# Side-chain substitutions in a minibinder against a DUF4399 domain-containing protein

A histidine stood apart in this site on a DUF4399 domain-containing protein from Bacteroidota: it was the only residue contributed by a strand. The rest lay in loops and helices, including a leucine-rich helix at the N-terminus.

Target sequence: MLLKRIMYLLTLNNMKKTLLLSALGAIAFSCSQPAEAPAENHEGHDHNHESMAPEEMDEATGRVFFANLENGDTVSNPVYVEFGVEGMEVRPAGEIVEGTGHHHLLIGNAFLAKGEVVPADSVNIHYGGGQTSDTVTLPMGEVRLGMQFANGVHASYGRDMSASIKVFVK

Starting minibinder, 66 residues: MSDEEKEARVMEAAEKFGLERAQKIVHLLILSQGGKATPRDQAEYIELMKDKDFGEAILEIFFGPQ

In silico complex, binder last:
């Protein structure tokens, strides 16, 4: 509701400025106000994988964690994953509420920078219902898993609210 | 920060950085909220957030203080 209300207010503010300009310019003439909402559908088909700068996670963790997996584990598909957070509360996606968020599993990436929106694709799994576990199918071989906490509109809280491990899928 | 304060801060950002830019970022956040943001939408979001002053304003509004 917050975001849609903000969009409404931004639209009203624009209409207010338009009406003011019309009042100044056209005393005897009525003014028209075109409402324009050109909608363009763009089909994206690219996966961003700029995770080539993996600053090996040294510390900064403990706020987000994998509960049942550790770095270096060997696993077999389907892989059961449990995850959690400390210092924030898990809340379903939708509303932006300070101190809350939900989990995202990044397959092949360690974290997303603060403010980046988590992609909705096969390698970025959204747990927007507030889930704290899942069973997933991972690529065979060495796989980097990132657990990223993000706010109600999927914007990343950054590295301080993330955890990363490597697993070997056989 | 209250919802009313967030609303006021976005209106300030629209005045300072441009109404169209503010509307675009809010639209992209709405799409992300619904899980419907495409890779192209996400790229546009990232591009908008590259402006240091605008990006910091948006982060402060929607992610709270640092």
């Amino acid at each position: 509701m917050l975001l849609k209300r903000i969009m409404y207010l931004l639209t009203l503010n624009n209409m207010k400025k338009t009406l003011l300009l019309s009042a100044l310019g056209a005393i005897a003439f009525s003014c028209s106000q075109p409402a324009e909402a050109p909608a363009e559908n763009h089909e994206g088909h690219d996966h961003n994988h700029e995770s080539m700068a993996p600053e090996e996670m040294d510390e900064a963790t403990g706020r987000v964690f994998f509960a049942n997996l550790e770095n270096g584990d060997t696993v077999s598909n389907p892989v059961y994953v449990e995850f959690g957070v400390e210092g924030m509360e898990v809340r379903p996606a939708g509303e932006i509420v300070e101190g809350t968020g939900h989990h995202h599993l990044l397959i092949g990436n360690a974290f997303l920078a603060k403010g980046e929106v988590v992609p909705a694709d096969s390698v970025n799994i959204h747990y927007g219902g507030g889930q704290t576990s899942d069973t997933v199918t991972l690529p065979m071989g060495e796989v980097r898993l990132g657990m990223q906490f993000a706010n109600g509109v999927h914007a990343s809280y950054g590295r301080d609210m993330s955890a990363s491990i490597k697993v070997f899928v056989k | 920060m209250s919802d009313e304060e967030k609303e006021a801060r976005v209106m300030e950002a629209a005045e300072k950085f441009g109404l169209e830019r503010a509307q675009k970022i809010v639209h992209l956040l709405i799409l992300s909220q619904g899980g419907k943001a495409t890779p192209r939408d996400q790229a546009e979001y990232i591009e908008l957030m590259k402006d240091k002053d605008f990006g910091e304003a948006i982060l402060e509004i929607f992610f709270g203080p640092q």

All structures and all effects of substitutions were computed predictions, not measurements. Each mutant was made from, and compared with, the best design so far, called the reference. The first reference was the starting design, which could not be placed on the target with confidence.

Mutant 1. A22I/Y45M ranked worse than the start. It enlarged a small side chain in binder helix 2 and replaced an aromatic ring in helix 3 with a flexible chain. Neither design had a reliable pose, so contacts could not explain the difference.

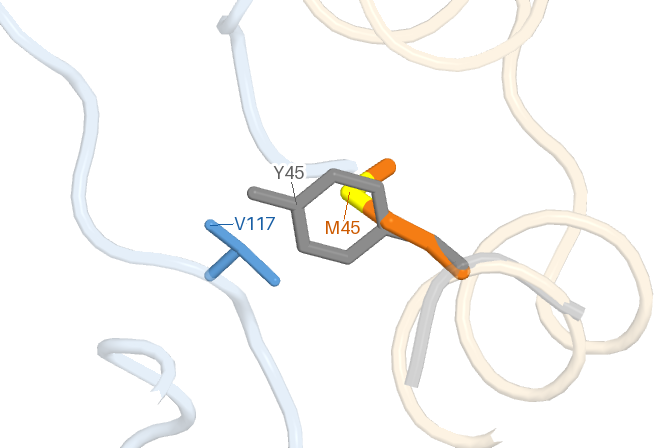
Y45M near target Val117, with the old side chain in gray, the new one in orange and the target in blue. In every panel, a dashed line is a polar contact in that particular model; the text counts only contacts that most of the models share.

Mutant 2. D3T/K6L weakened the modelled interaction, and the start remained the reference. Both substitutions removed charges from binder helix 1. With the placement still uncertain, the loss could not be traced to either one.

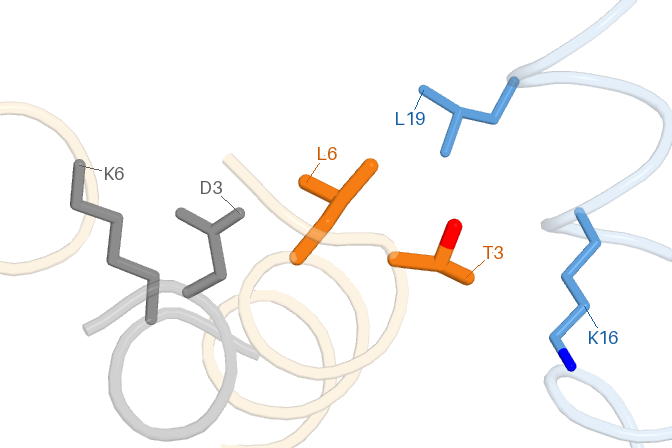
D3T and K6L with target Lys16 and Leu19.

Mutant 3. R40E ranked far better and became the reference. With this charge reversed in helix 3, the binder took up a defined pose against the target's N-terminal helix and several loops. Its Glu40 made no consistent contact with the target, however, so the benefit may have been indirect, perhaps through longer-range electrostatics or the binder's own fold.

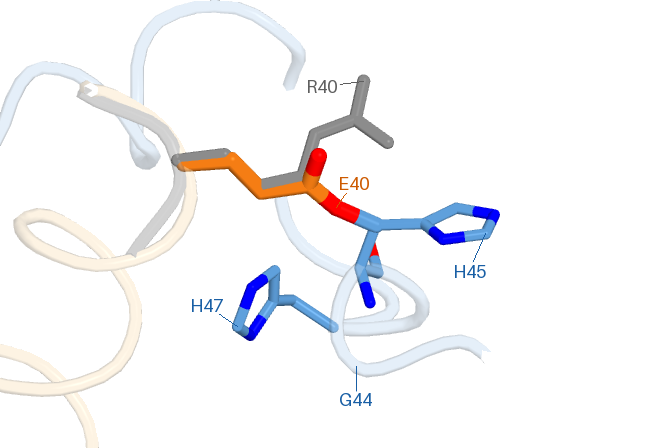
R40E with target Gly44, His45 and His47.

Mutant 4. L59R ranked far below the new reference. Leu59, in binder helix 4, had rested against target Gly94 and Val153, and the mutant had no dependable pose. A glycine and a valine offer little to compensate a buried charge, which probably made arginine a poor fit.

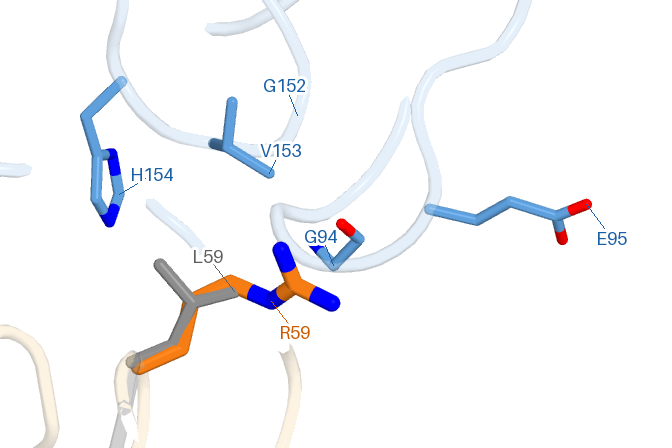
L59R with target Gly94, Glu95, Val153 and His154.

Mutant 5. Q42N made the modelled interaction much weaker. In binder helix 3, Gln42 had lain against target Gly115, whereas Asn42 met target Pro119 in a shifted pose. The amide was retained on a side chain one carbon shorter, suggesting that reach mattered along this loop.

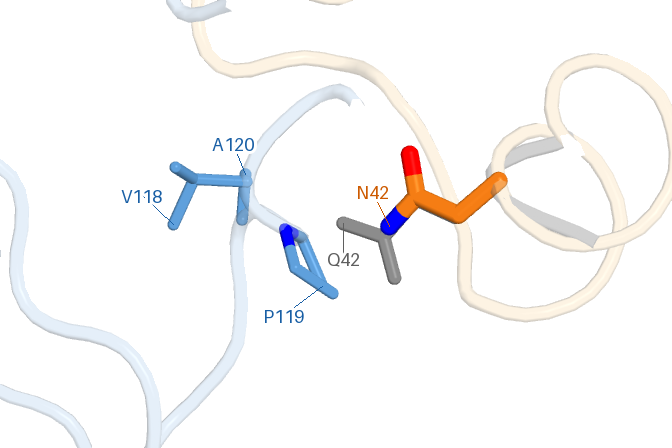
Q42N with target Val118, Pro119 and Ala120.

Mutant 6. E47H/F63R ranked far worse. Phe63, in binder helix 4, had nestled among target Val117, Ala120, His154 and the strand histidine, His126, while Glu47 in helix 3 had sat near the like charge of target Glu56. The mutant could not be placed reliably. Losing the ring plausibly outweighed any relief from repulsion, though the two effects were not separated.

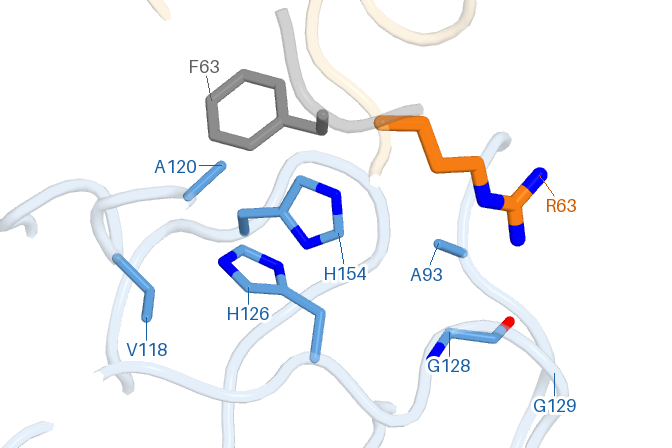
F63R with target Val118, Ala120, His126 and His154.

Mutant 7. With K24E/L29E, the modelled interaction weakened sharply and the pose became uncertain. In binder helix 2, Lys24 had lacked a steady partner, but Leu29 had packed against target Leu3. A carboxylate beside that hydrophobic side chain was the likelier problem, although the charge reversal may have contributed.

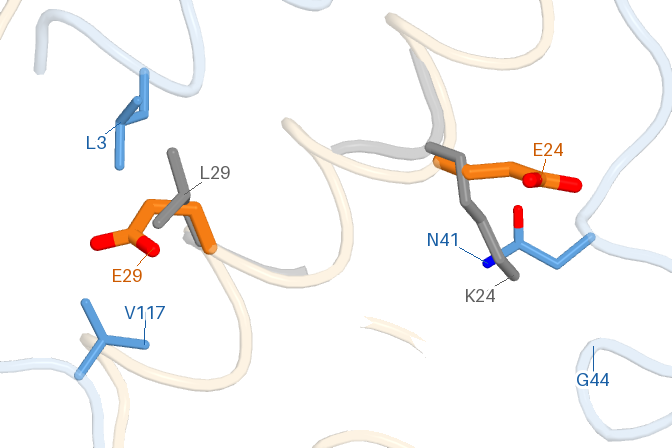
K24E and L29E with target Leu3, Asn41, Gly44 and Val117.

Mutant 8. Q42P/E44D ranked far worse and gave no trustworthy pose. Binder Gln42 had contacted target Gly115, while binder Glu44 had made no lasting contact. Proline lacks the backbone hydrogen that a helix needs, and aspartate favors helices less than glutamate, so either could have disturbed helix 3.

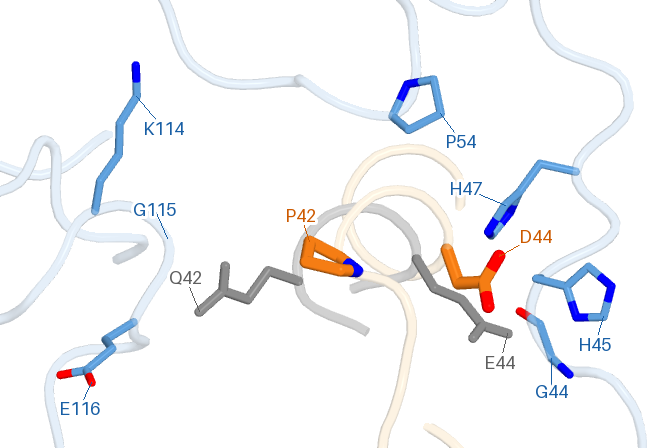
Q42P and E44D with target residues including Lys114, Gly115 and Glu116.

Mutant 9. F63K greatly weakened the modelled interaction. This time the binder's ring was removed from target Val117, Ala120, His126 and His154 with no accompanying change, and that alone unsettled the pose. A flexible, charged lysine probably could not reproduce the packing of a flat, nonpolar ring.

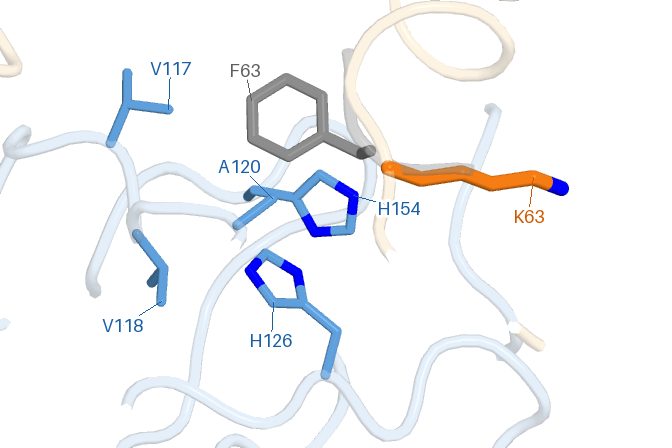
F63K with target Val117, Ala120, His126 and His154.

Mutant 10. E47R/F63Y ranked far below the reference. In principle, binder Arg47 could have attracted target Glu56, and binder Tyr63 kept a ring for the pocket by the target histidines, yet no reliable pose emerged. The added hydroxyl may have been hard to accommodate, but this pair could not establish that.

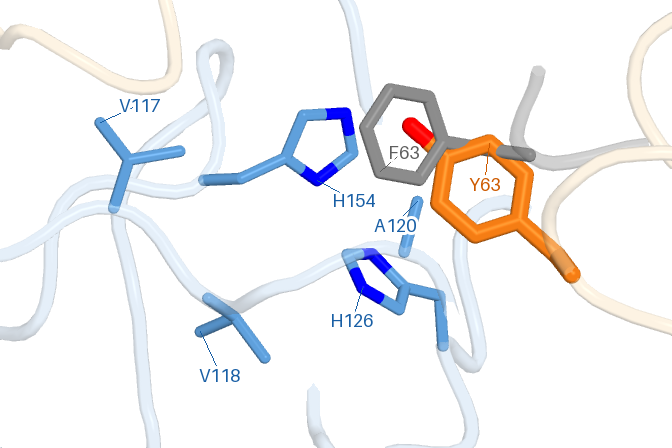
F63Y with target Val117, Ala120, His126 and His154.

Mutant 11. For I46Q/F63Y, the modelled interaction was much weaker and the placement doubtful. Ile46, in binder helix 3, had packed against target Glu56 and Met57, and glutamine made that surface polar. Tyrosine at binder position 63 had again accompanied a large loss, which was suggestive, but it was never tested alone.

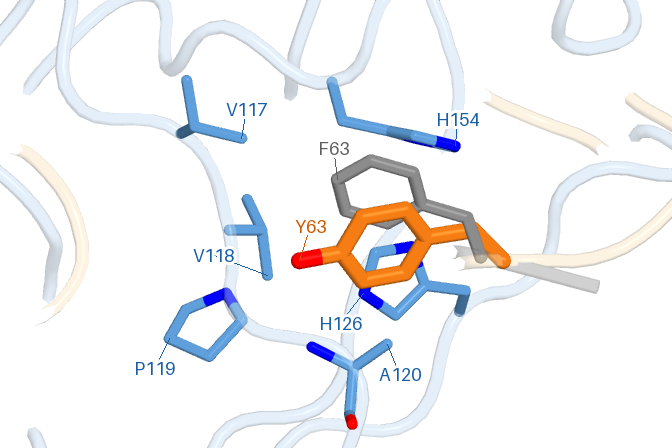
F63Y with target Val117, Pro119, His126 and His154.

Mutant 12. D3N/I30V ranked far worse, despite its conservative chemistry. Binder Asp3 had touched target Leu2, and Ile30 in binder helix 2 had covered target Leu3 and Lys4. Removing a charge and trimming a carbon may have loosened the fit around the target's N-terminus, though there was no secure pose to confirm it.

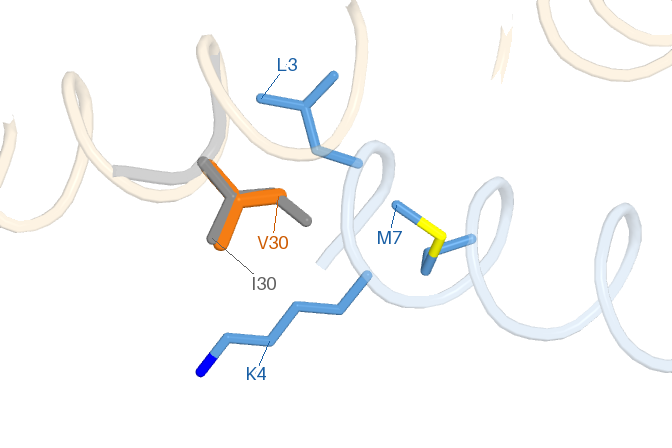
I30V with target Leu3, Lys4 and Met7.

Mutant 13. Q33V/I46A left the modelled interaction far weaker, with no settled pose. Gln33, in binder helix 2, had leaned on target Leu3, and binder Ile46 on target Glu56 and Met57. Both replacements were shorter, so packing could have been lost at either patch.

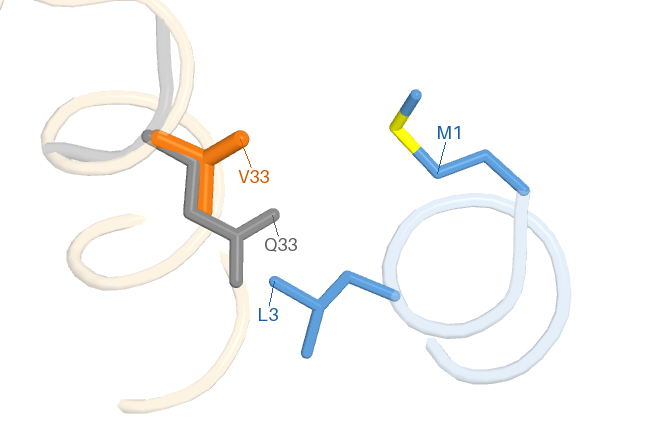
Q33V with target Met1 and Leu3.

Mutant 14. E7K ranked far worse. Glu7, in binder helix 1, had formed a salt bridge with target Arg5 while packing against it and the neighboring Leu2, Ile6 and Leu9. Lysine presumably turned that attraction into repulsion, and the binder no longer had a clear placement.

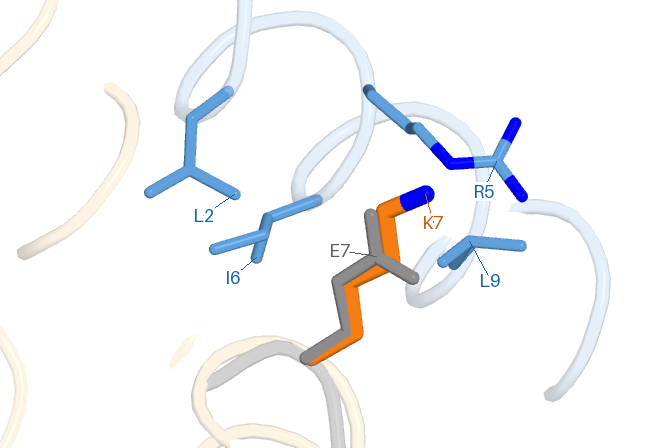
E7K with target Leu2, Arg5, Ile6 and Leu9.

Mutant 15. E15W weakened the modelled interaction by a wide margin. Farther along binder helix 1, Glu15 had made a salt bridge with target Lys17. Tryptophan removed the charge and added considerable bulk, and the mutant's uncertain pose left open which mattered more.

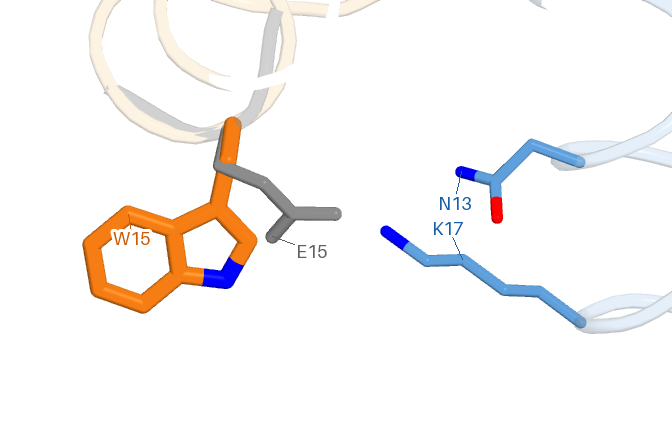
E15W with target Asn13 and Lys17.

Mutant 16. Q33A/E47R ranked far worse and could not be positioned with confidence. Alanine cut back the binder side chain that had reached target Leu3, while arginine reversed the charge facing target Glu56. Replacing binder Glu47 again brought no net benefit, although its companion substitutions could have masked one.

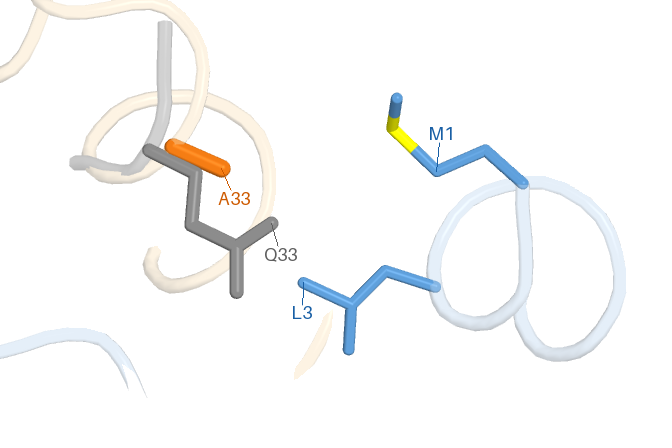
Q33A with target Met1 and Leu3.

Mutant 17. Q33M ranked worse, so the R40E design stayed the reference. Binder Met33 lay against target Val117 instead of Leu3. Elsewhere, binder Val26 reached target Leu10, and binder Gln42 and Gln66 gained hydrogen bonds to the target's Lys114 backbone and His154, respectively. Binder Glu47 also ceased to crowd target Glu56. However, the salt bridges from binder Glu15 to target Lys17 and from binder Lys50 to target Glu56 disappeared, which may have outweighed the gains.

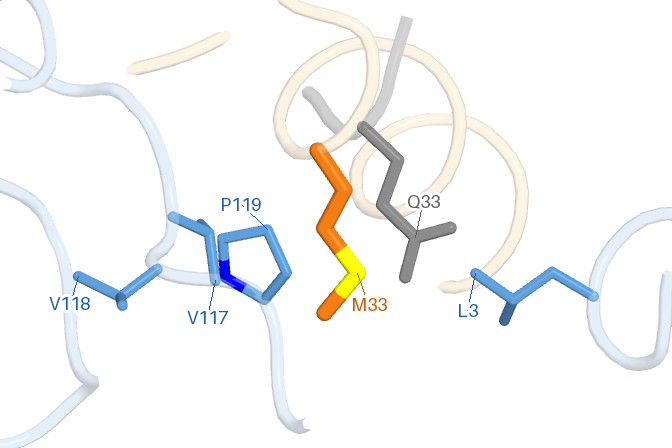
Q33M with target Leu3, Val117, Val118 and Pro119.

Mutant 18. P39E/Q42K strengthened the modelled interaction and became the reference. In binder helix 3, Pro39 had only grazed target Pro54, and Glu39 similarly brushed target Met52 and Pro54. Binder Lys42 kept the contact with target Gly115, packed against target Lys114 and hydrogen-bonded to its backbone. Binder Leu29 and Ile46 also gained contacts with target Val117 and Ile96, respectively. A long hydrogen-bond donor seemed to suit position 42, consistent with the asparagine and proline results, but neither substitution was tested alone.

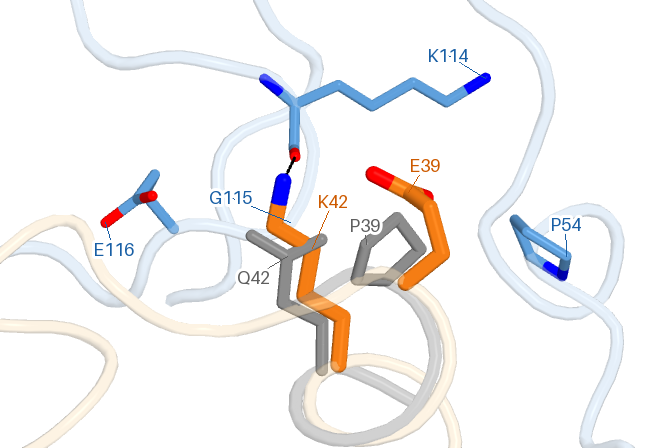
P39E and Q42K with target Pro54, Lys114, Gly115 and Glu116.

The best design overall carried P39E/R40E/Q42K. It ranked far better than the start, and its interface was predicted with confidence.

Final sequence: MSDEEKEARVMEAAEKFGLERAQKIVHLLILSQGGKATEEDKAEYIELMKDKDFGEAILEIFFGPQ

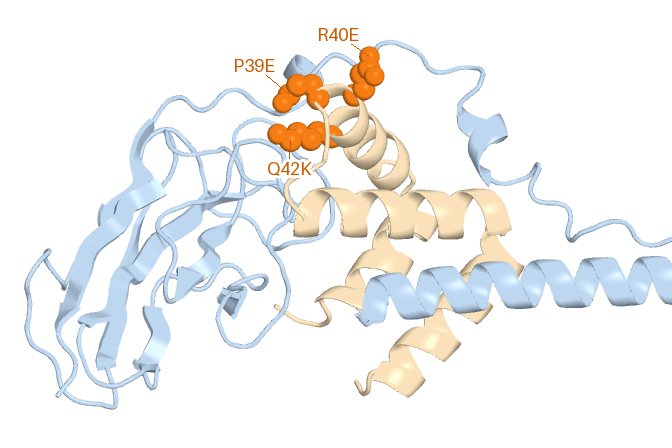
The whole final complex, with the target in pale blue, the binder in pale orange and the P39E/R40E/Q42K side chains as orange spheres.

Against the target's N-terminal helix, the predictions favored a largely hydrophobic face with acidic residues alongside. Binder Val10, Met11, Leu19, Val26, Leu29, Ile30 and Phe62 covered target Leu3, Ile6, Met7, Leu9 and Leu10, although most were never varied. Binder Glu7 and Glu15 paired with target Arg5 and Lys17.

Against the target's loops, the predictions favored phenylalanine at binder position 63 beside target His126 and His154, leucine at 59 against target Gly94 and Val153, and a long hydrogen-bond donor at 42 near target Lys114. Binder Ser32, Tyr45 and Ile46 added further contacts there, with less direct evidence of their importance. Glutamate was strongly preferred to arginine at binder position 40, for reasons the contacts did not reveal.

The predictions argued against a positive charge at binder positions 7, 59 or 63, tryptophan at 15, methionine at 33 and a shortened side chain at 42. Proline at 42, glutamate at 29, tyrosine at 63 and small or polar residues at 46 also looked unfavorable, though each was seen only alongside another substitution.